Designing a minibinder against a phage major tail protein

The target is a phi13-family phage major tail protein from Bacillaceae, or possibly one domain of it. Its site is a glutamate-rich surface, formed mainly by strands and loops near the N-terminus and loops near the C-terminus.

Target sequence: MSEGKPIVGLRDIHYAILTSDGVDGTEYETPKRIVGGINVSITPTVNDSTLYADDGPSENDASLGEIGVALNTKGLPKEAQADLLGHKVNSDGVLVKSTNDQAPYVALGFRSLLSGGGYRYVWLYKGRFRPQEQNYQTKGENIEYQTPTINATFVRRESDDQWQAVVDQNDPDIAPGVIENWFNEVYEEASEV

Starting binder, 63 residues: SNRMTEAQLRAAIRRKVAAVRHYRKKGYEAMLARALARLERLRRRYGEEYERLLREVLREMNQ

In silico complex, binder last:
């Protein structure tokens, strides 16, 4: 009996530290893979402000607000914890967490299998993760799998207001190399002057 | 501030030079053009600091 076996999760979850984001563009470190990712939930919010000025209804100003992200994992490796939460792994190999540690902004990338076959490739461009709840259990009679969730808030980039890039593997007219290199560097469209 | 440190800029230059070499070898013309444009943006922003670091990076990568 193989019940509970077919779990379809995301693959190739990567993060890349955002080192610069301003009017002159963005810079990211090389993406690093997170082994053991299970699922990513993305919850955009829309800032909807309807202004009723003295001269009657004005245009509705719906804009993208913060994007909630929940990453579910089988366990976040210590190097990923250090990178995502701003902690460090010292020369003794110990992950040390200090109250003054500040999570950097990162991009989060992954691919997801589509029902019709092929993969959707995604980058979320700018977000920060928060410390996660920690549970430690003795191994007892009832072993429960623990798949901790780490939460982040994503926002648009200052440089170009972009928040997400998406390409489906089976889309027509994808430029050569885009899919092959999706996780070798954060995808960024060409700058226009 | 969004200005990179010298170490960050050196690493960024190294990554982009490696990308340029890879895309040129593979014939990925659109990606090559993007990588070159990103290098040019760094040159415009960092000026002589960029030029010095680029020479050091190229020397290191060529042995």
């Amino acid at each position: 009996m193989s019940e509970g076996k077919p779990i379809v999760g995301l693959r190739d979850i990567h993060y890349a530290i955002l080192t610069s984001d301003g009017v002159d563009g963005t810079e990211y470190e090389t993406p690093k893979r997170i082994v053991g990712g299970i699922n990513v939930s993305i919850t955009p919010t829309v800032n909807d402000s309807t202004l009723y000025a003295d001269d009657g209804p004005s245009e509705n100003d719906a804009s993208l607000g913060e994007i909630g992200v929940a990453l579910n994992t089988k366990g976040l490796p210590k190097e990923a914890q250090a990178d995502l939460l701003g902690h460090k792994v010292n020369s003794d190999g110990v992950l040390v967490k200090s109250t003054n540690d500040q999570a950097p902004y990162v991009a989060l990338g992954f691919r997801s299998l589509l029902s019709g076959g092929g993969y959707r490739y995604v980058w979320l461009y700018k977000g920060r993760f928060r410390p996660q709840e920690q549970n430690y259990q003795t191994k007892g009679e009832n072993i429960e799998y623990q798949t901790p969730t780490i939460n982040a808030t994503f926002v648009r980039r200052e440089s170009d207001d972009q928040w997400q890039a998406v390409v489906d593997q089976n889309d027509p007219d994808i430029a050569p190399g885009v899919i092959e290199n999706w996780f070798n560097e954060v995808y960024e469209e060409a700058s226009e002057v | 501030s969004n200005r990179m440190t010298e170490a960050q800029l050196r690493a960024a230059i190294r990554r982009k030079v490696a990308a340029v070499r890879h895309y040129r070898k593979k014939g990925y013309e659109a990606m090559l053009a993007r990588a070159l444009a990103r290098l040019e943006r760094l040159r415009r922003r960092y000026g002589e600091e960029y030029e010095r670091l680029l020479r050091e990076v190229l020397r290191e990568m060529n042995q």

Every structure and outcome here is a computed prediction, with no measured affinity behind it.

1. Problem: The first mutant combines K16H, M31P and E49Q. In the binder, Lys16 (helix 1) forms a salt bridge with target Glu27, Met31 (helix 2) rests against target Gly177 and Val178, and Glu49 (helix 3) has no lasting target contact. Do these edits reduce binding? Solution: Yes, predicted binding falls. No reliable complex emerges, perhaps because proline, lacking a backbone NH, disturbs helix 2. The starting design stays.

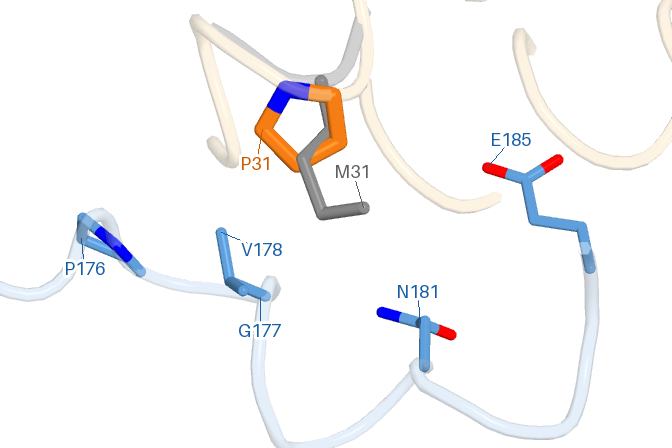
M31P near target Gly177 and Val178, with the old side chain gray, the new one orange and target residues blue. The close-ups each come from a single predicted structure, whose polar contacts are dashed; the text goes by what most predictions agree on, which may be fewer bonds.

2. Problem: M31L alone replaces the methionine lying against target Gly177 and Val178. Is this mutant a poorer binder than the starting design? Solution: No, it is predicted to be equivalent, and is not kept. Leucine covers the same residues, though binder Tyr28 stops leaning on target Glu180. Either hydrophobic side chain seems to suit this patch.

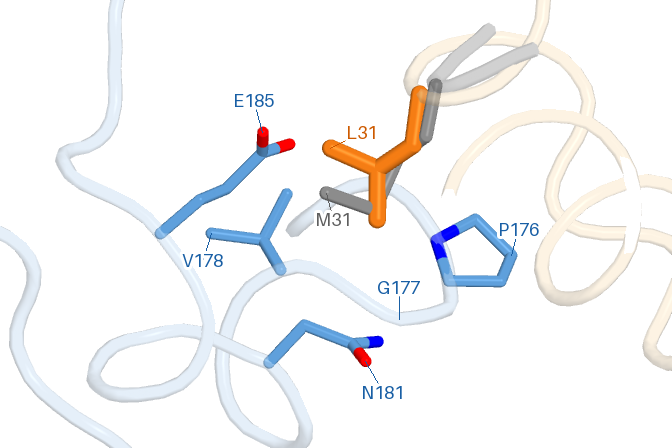
M31L beside target Gly177 and Val178.

3. Problem: R45L removes a helix 2 arginine that lies against target Asp24 and pairs with its charge. Is this harmful or helpful to the complex? Solution: Neither; the computed effect is roughly neutral, and the edit is dropped. Leucine still touches Asp24, while binder Arg38 switches its salt bridge from target Glu185 to Glu188. The bridge to Asp24 appears dispensable.

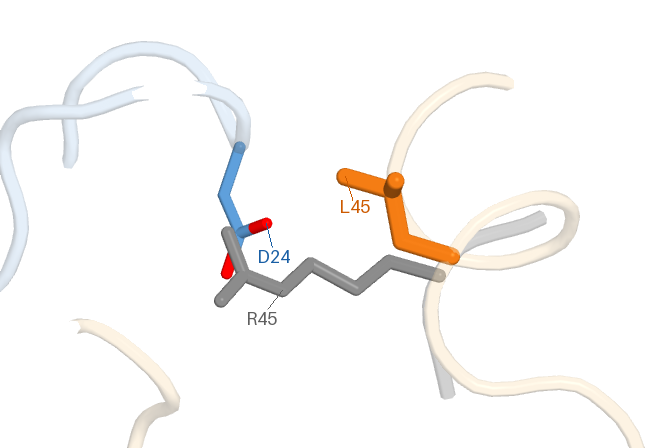
R45L beside target Asp24.

4. Problem: R41M replaces a helix 2 arginine that contacts target Asp24 and Gly25 and hydrogen-bonds to Ser191. With this swap, does the binder hold on any differently? Solution: Not really; the modelled hold is about the same, and arginine stays. Methionine retains only Asp24. Binder Met4 reaches target Ser20, and binder Arg38 leaves target Glu185 for Glu27 and the Thr26 backbone, which may compensate.

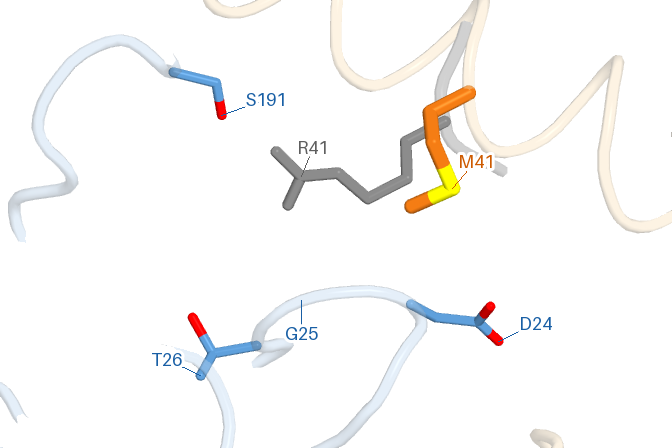
R41M near target Asp24, Gly25 and Ser191.

5. Problem: R15Q, K16L and R41F come together. Binder Arg15, in helix 1, hydrogen-bonds to the backbone of target Tyr28 and lies along Glu29 and Thr30; Lys16 pairs with target Glu27; Arg41 meets target Asp24, Gly25 and Ser191. Do the edits reduce binding? Solution: Yes, predicted binding drops sharply, and the mutant is discarded. It finds no dependable placement, plausibly because so much positive charge is removed opposite an acidic surface.

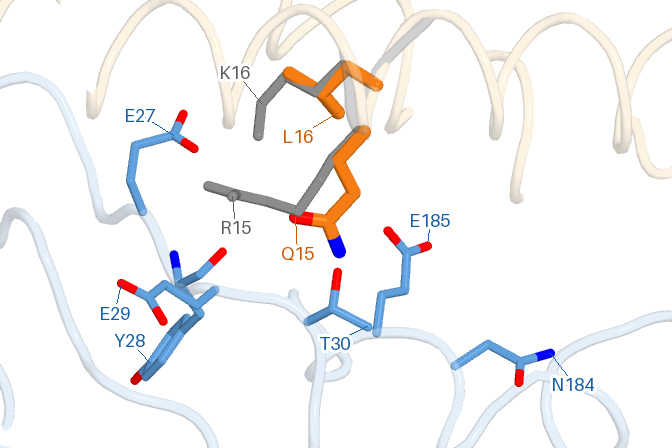
R15Q and K16L, laid onto the earlier design's pose, near target Glu27, Tyr28, Glu29 and Thr30.

6. Problem: This mutant carries N2M, A19H and Y23S. Binder Asn2, in the opening loop, makes a backbone hydrogen bond with target Ser20. In helix 1, Ala19 grazes target Glu185, while Tyr23 hydrogen-bonds to it and touches target Asn181. Is this a poorer binder than the best design so far? Solution: Yes, it is predicted to be poorer, and is set aside. Met2 only brushes target Thr19 and Ser20, and Ser23 makes no lasting contact. His19 gains a hydrogen bond to target Glu185, apparently too little to offset the losses.

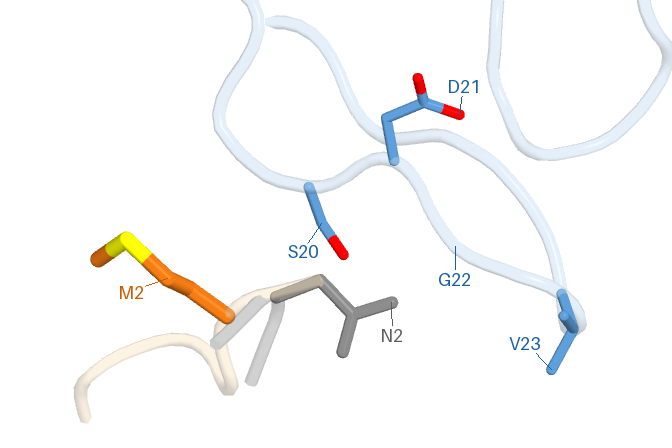
N2M near target Ser20 and Asp21.

7. Problem: N2H, A12K and R15Q change the asparagine bonded to target Ser20, a helix 1 alanine skimming target Glu27, and the arginine bonded to target Tyr28. Are they harmful or helpful? Solution: Very harmful in the prediction, so none is kept. The binder has no well-defined position. Both mutants containing R15Q have fared very badly, which suggests that Arg15 matters without isolating it.

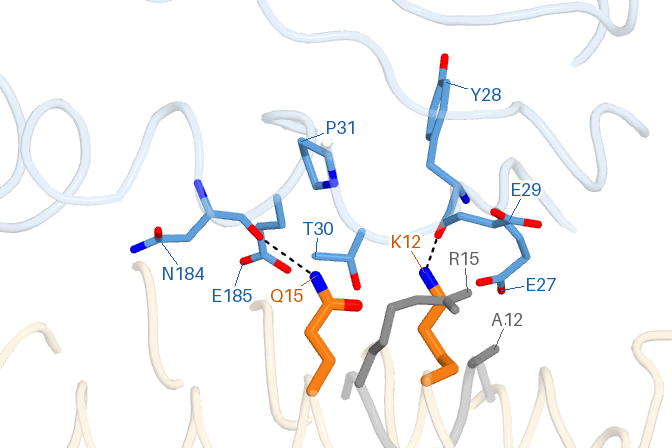
R15Q and A12K near target Glu27, Tyr28, Glu29 and Thr30.

8. Problem: K16R, M31P and R38H alter the binder's contacts with, respectively, target Glu27, the Gly177 and Val178 patch, and Glu185, which Arg38 bridges from helix 2. Does the binder hold on any differently? Solution: Yes, it loses much of its predicted hold, and the edits are dropped. No trustworthy complex is found. Proline may again distort the helix, and histidine, short and mostly uncharged, is an unlikely substitute in a salt bridge.

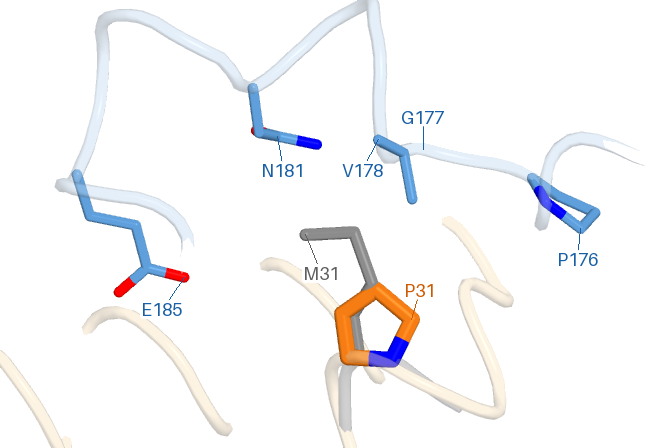
M31P, laid onto the earlier design's pose, near target Gly177 and Val178.

9. Problem: L42A shortens a helix 2 leucine that only brushes target Glu27. Does it reduce binding? Solution: Yes, computed binding falls, so leucine stays. The binder's placement becomes uncertain, which so slight a contact does not explain. A bulky hydrophobic residue here may support the binder's own fold.

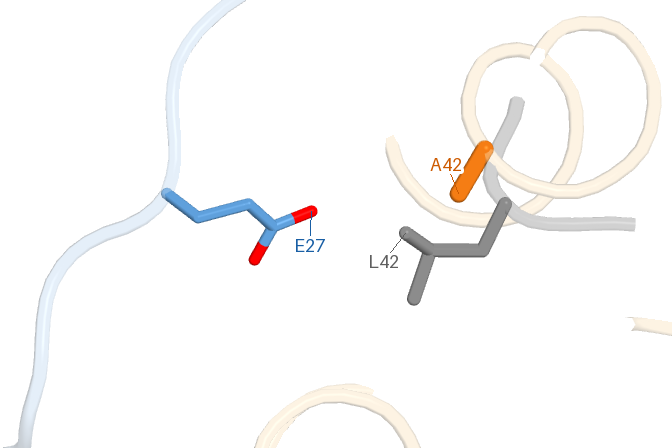
L42A beside target Glu27.

10. Problem: M4L replaces a methionine in the binder's opening loop that rests on target Glu27. Is the mutant a poorer binder than the best design so far? Solution: No, it is predicted to be a better one, and M4L is carried forward. Leucine touches target Thr19 and Ser20 as well as Glu27. Its branched, less flexible side chain may settle more readily against these strands.

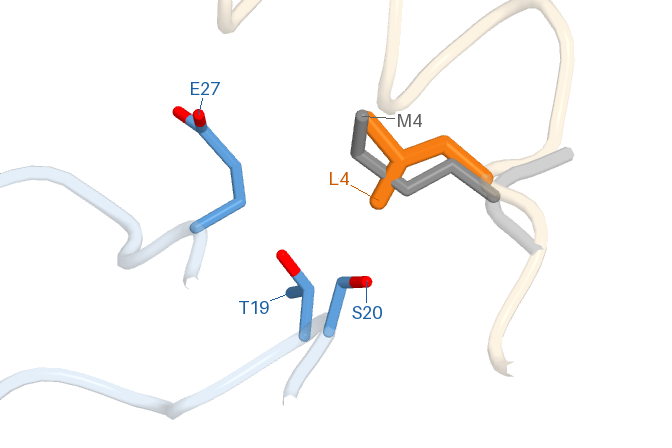
M4L beside target Thr19, Ser20 and Glu27.

11. Problem: L4M, K16N and K38's predecessor edit, R38K, are combined. Binder Leu4 covers target Thr19, Ser20 and Glu27; Lys16 bridges to target Glu27; Arg38 engages target Glu185 and the Glu188 backbone. Is the combination harmful or helpful? Solution: Harmful, as modelled, and it is not kept. Met4 loses target Ser20, Asn16 offers Glu27 only a hydrogen bond, and Lys38 reaches target Glu27, Glu188 and the Thr26 backbone. Undoing M4L probably accounts for part of the decline.

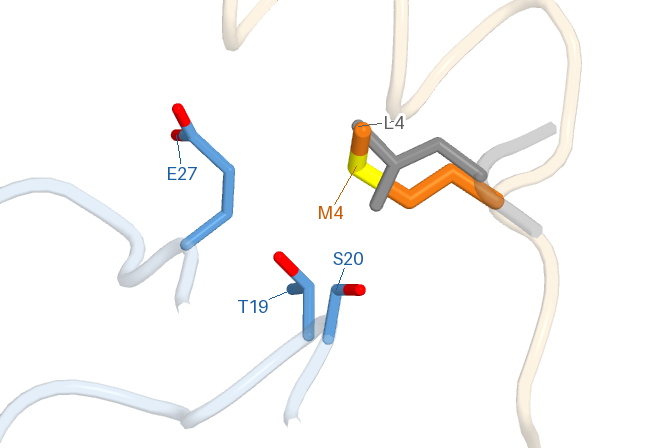
L4M beside target Thr19, Ser20 and Glu27.

12. Problem: The edits are N2M, Y28A and R34K. Binder Asn2 hydrogen-bonds to target Ser20 and Asp21. Binder Tyr28, in the loop after helix 1, lies over target Pro176, Gly177 and Glu180, hydrogen-bonding to the last. Arg34, in helix 2, touches target Glu189 and Ala190. Does the binder hold on any differently? Solution: Yes, its predicted hold is far weaker, and the mutant is dropped. No clear binding arrangement remains. Aromatic rings stack well on proline, so losing the tyrosine may be costly, though the other edits could share responsibility.

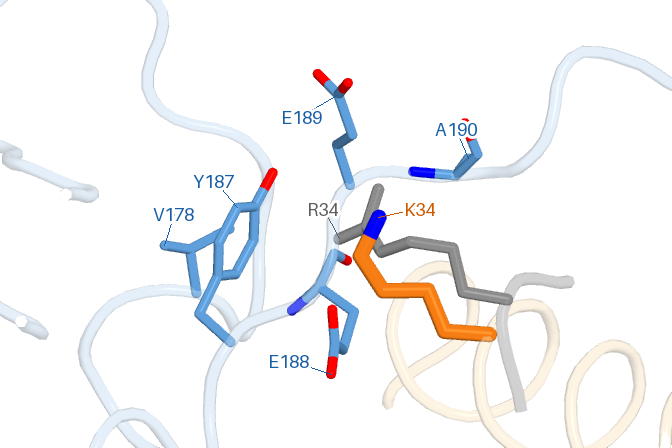
R34K near target Tyr187, Glu189 and Ala190.

13. Problem: S1L, K16P and R45Y change the binder's first residue, which has no stable target contact, and its salt-bridge partners for target Glu27 and Asp24. Do they reduce binding? Solution: Yes, greatly, according to the prediction, and none is retained. The binder cannot be placed with confidence. Since position 45 tolerates leucine, proline within helix 1 is the likeliest cause.

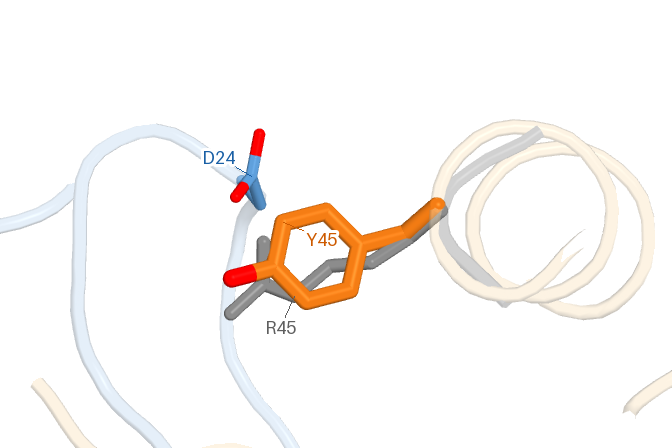
R45Y, laid onto the earlier design's pose, beside target Asp24.

14. Problem: H22Y, M31L and R38K come together. Binder His22, in helix 1, hydrogen-bonds to target Asn181; Met31 touches target Gly177, Val178 and Asn181; Arg38 engages target Glu185 and the Glu188 backbone. Is this a poorer binder than the best design so far? Solution: No, it is predicted to be better, and all three edits join M4L. Tyr22 merely grazes Asn181, Leu31 keeps methionine's contacts, and Lys38 bridges to target Glu188 and hydrogen-bonds to the Thr26 backbone. Binder Lys16 moves from target Glu27 to Glu185. Lys38 may help by linking both parts of the site, but it does so in mutant 11 too, and no single edit can take the credit.

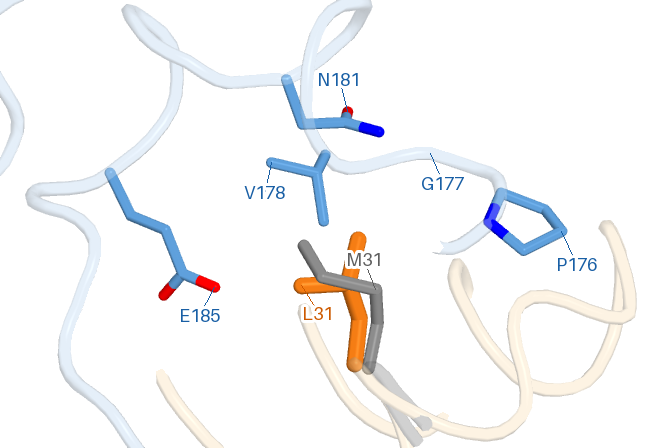
M31L near target Gly177, Val178 and Asn181.

15. Problem: K16H, A19R and L42I replace the lysine now paired with target Glu185 and two residues currently without lasting target contacts. Are they harmful or helpful? Solution: Helpful in the prediction, and all are carried forward. Arg19 takes over the salt bridge to Glu185, His16 lies against target Glu27 and hydrogen-bonds to it, and Ile42 brushes the same residue. The gain may come from helix 1 supplying a partner to each glutamate, where Lys16 served one or the other.

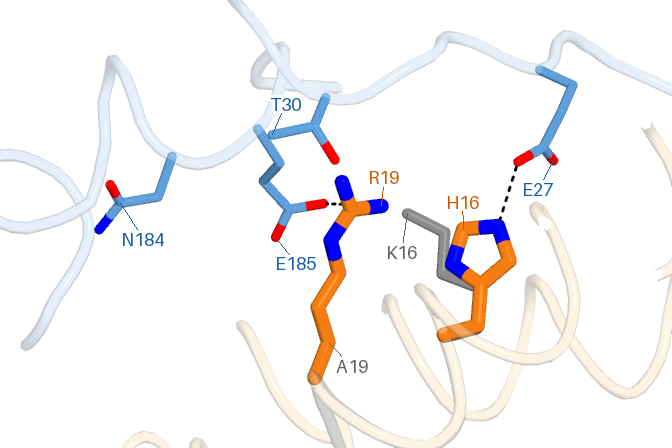
K16H and A19R near target Glu27 and Glu185.

16. Problem: This mutant has Y22A, L31M and K38R. Binder Tyr22 skims target Asn181, Leu31 covers target Gly177, Val178 and Asn181, and Lys38 links target Thr26 and Glu188. Does the binder hold on any differently? Solution: Yes, its modelled hold weakens, and the edits are dropped. Ala22 makes no lasting contact, Met31 covers the same patch, and Arg38 bridges to target Glu185 and Glu188 but gives up Thr26. Losing that link or the tyrosine ring may outweigh the added salt bridges, including one from binder Lys26 to target Glu180.

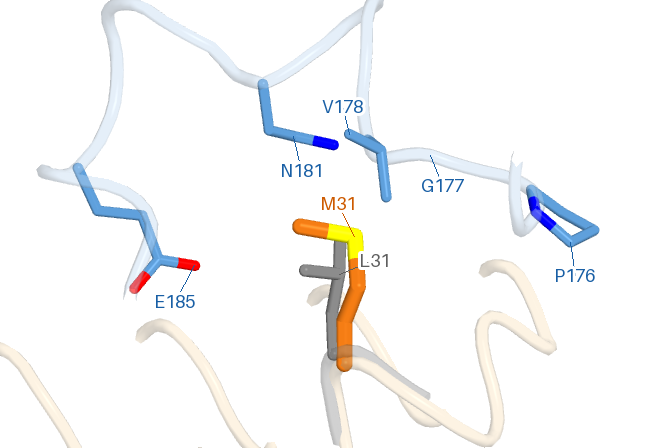
L31M near target Gly177, Val178 and Asn181.

17. Problem: Y23R, A37G and K38L change the tyrosine hydrogen-bonded to target Glu185, a helix 2 alanine with no regular target contact, and the lysine linking target Thr26 and Glu188. Do they reduce binding? Solution: Yes, predicted binding falls steeply, and none is kept. No reliable complex is obtained. Leucine cannot make lysine's polar bonds and glycine tends to loosen helices, so both may contribute, along with the lost ring.

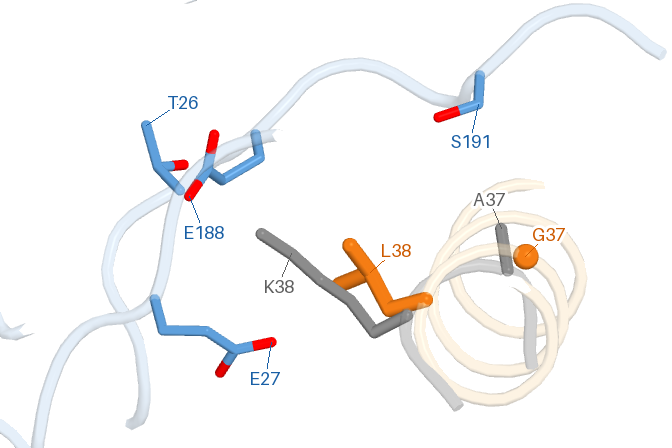
K38L and A37G near target Thr26 and Glu188.

18. Problem: Y28W, L31V and I42T are combined. Binder Tyr28 rests on target Pro176 and Gly177, Leu31 on target Gly177, Val178 and Asn181, and Ile42 grazes target Glu27. Is this a poorer binder than the best design so far? Solution: Yes, it is predicted to be poorer, and is set aside. Trp28 spreads onto target Glu180 and Asn181, but Val31 loses Asn181 and Thr42 has no lasting target contact. Valine and threonine are smaller than the residues they replace and poor helix formers, so helix 2 may suffer.

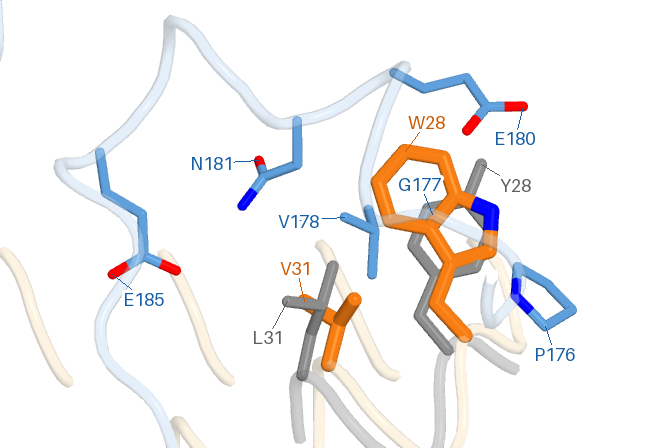
Y28W and L31V near target Pro176, Gly177, Val178, Glu180 and Asn181.

The best design overall is mutant 15, which carries M4L, K16H, A19R, H22Y, M31L, R38K and L42I and is predicted to bind far better than the start, in a confidently modelled complex.

Final sequence: SNRLTEAQLRAAIRRHVARVRYYRKKGYEALLARALAKLERIRRRYGEEYERLLREVLREMNQ

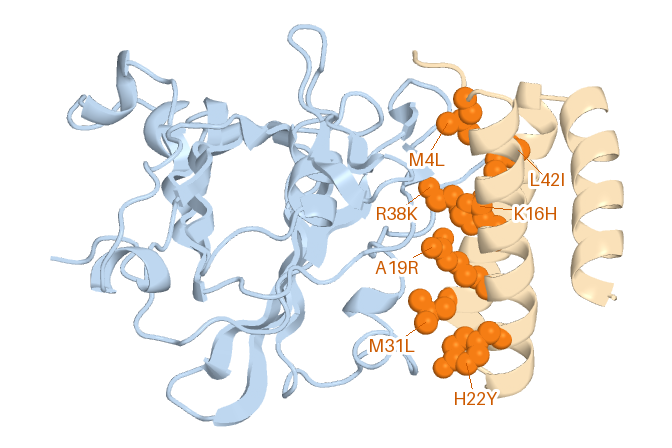
The whole final complex, with the target pale blue, the binder pale orange and side chains that differ from the start as orange spheres.

The predictions favor a binder that meets this acidic site with well-placed positive charges and hydrogen-bond donors. On helix 1, that means Arg15 against target Glu27 through Thr30, His16 at target Glu27, and Arg19 and Tyr23 at target Glu185. On helix 2, it means Arg34 along target Tyr187, Glu188 and Ala190, and Lys38 between target Thr26 and Glu188. Most of these preferences are inferred from combined edits. Binder Arg41 and Arg45, near target Asp24, each tolerate a hydrophobic replacement.

The predictions also favor leucine at binder position 4 near target Thr19, an aromatic ring at 28 over target Pro176, leucine or methionine at 31 against target Gly177 and Val178, and leucine or isoleucine at 42. They argue against proline or glycine within the helices, shrinking residue 42, and removing several positive charges at once. Extra contacts alone do not ensure better predicted binding.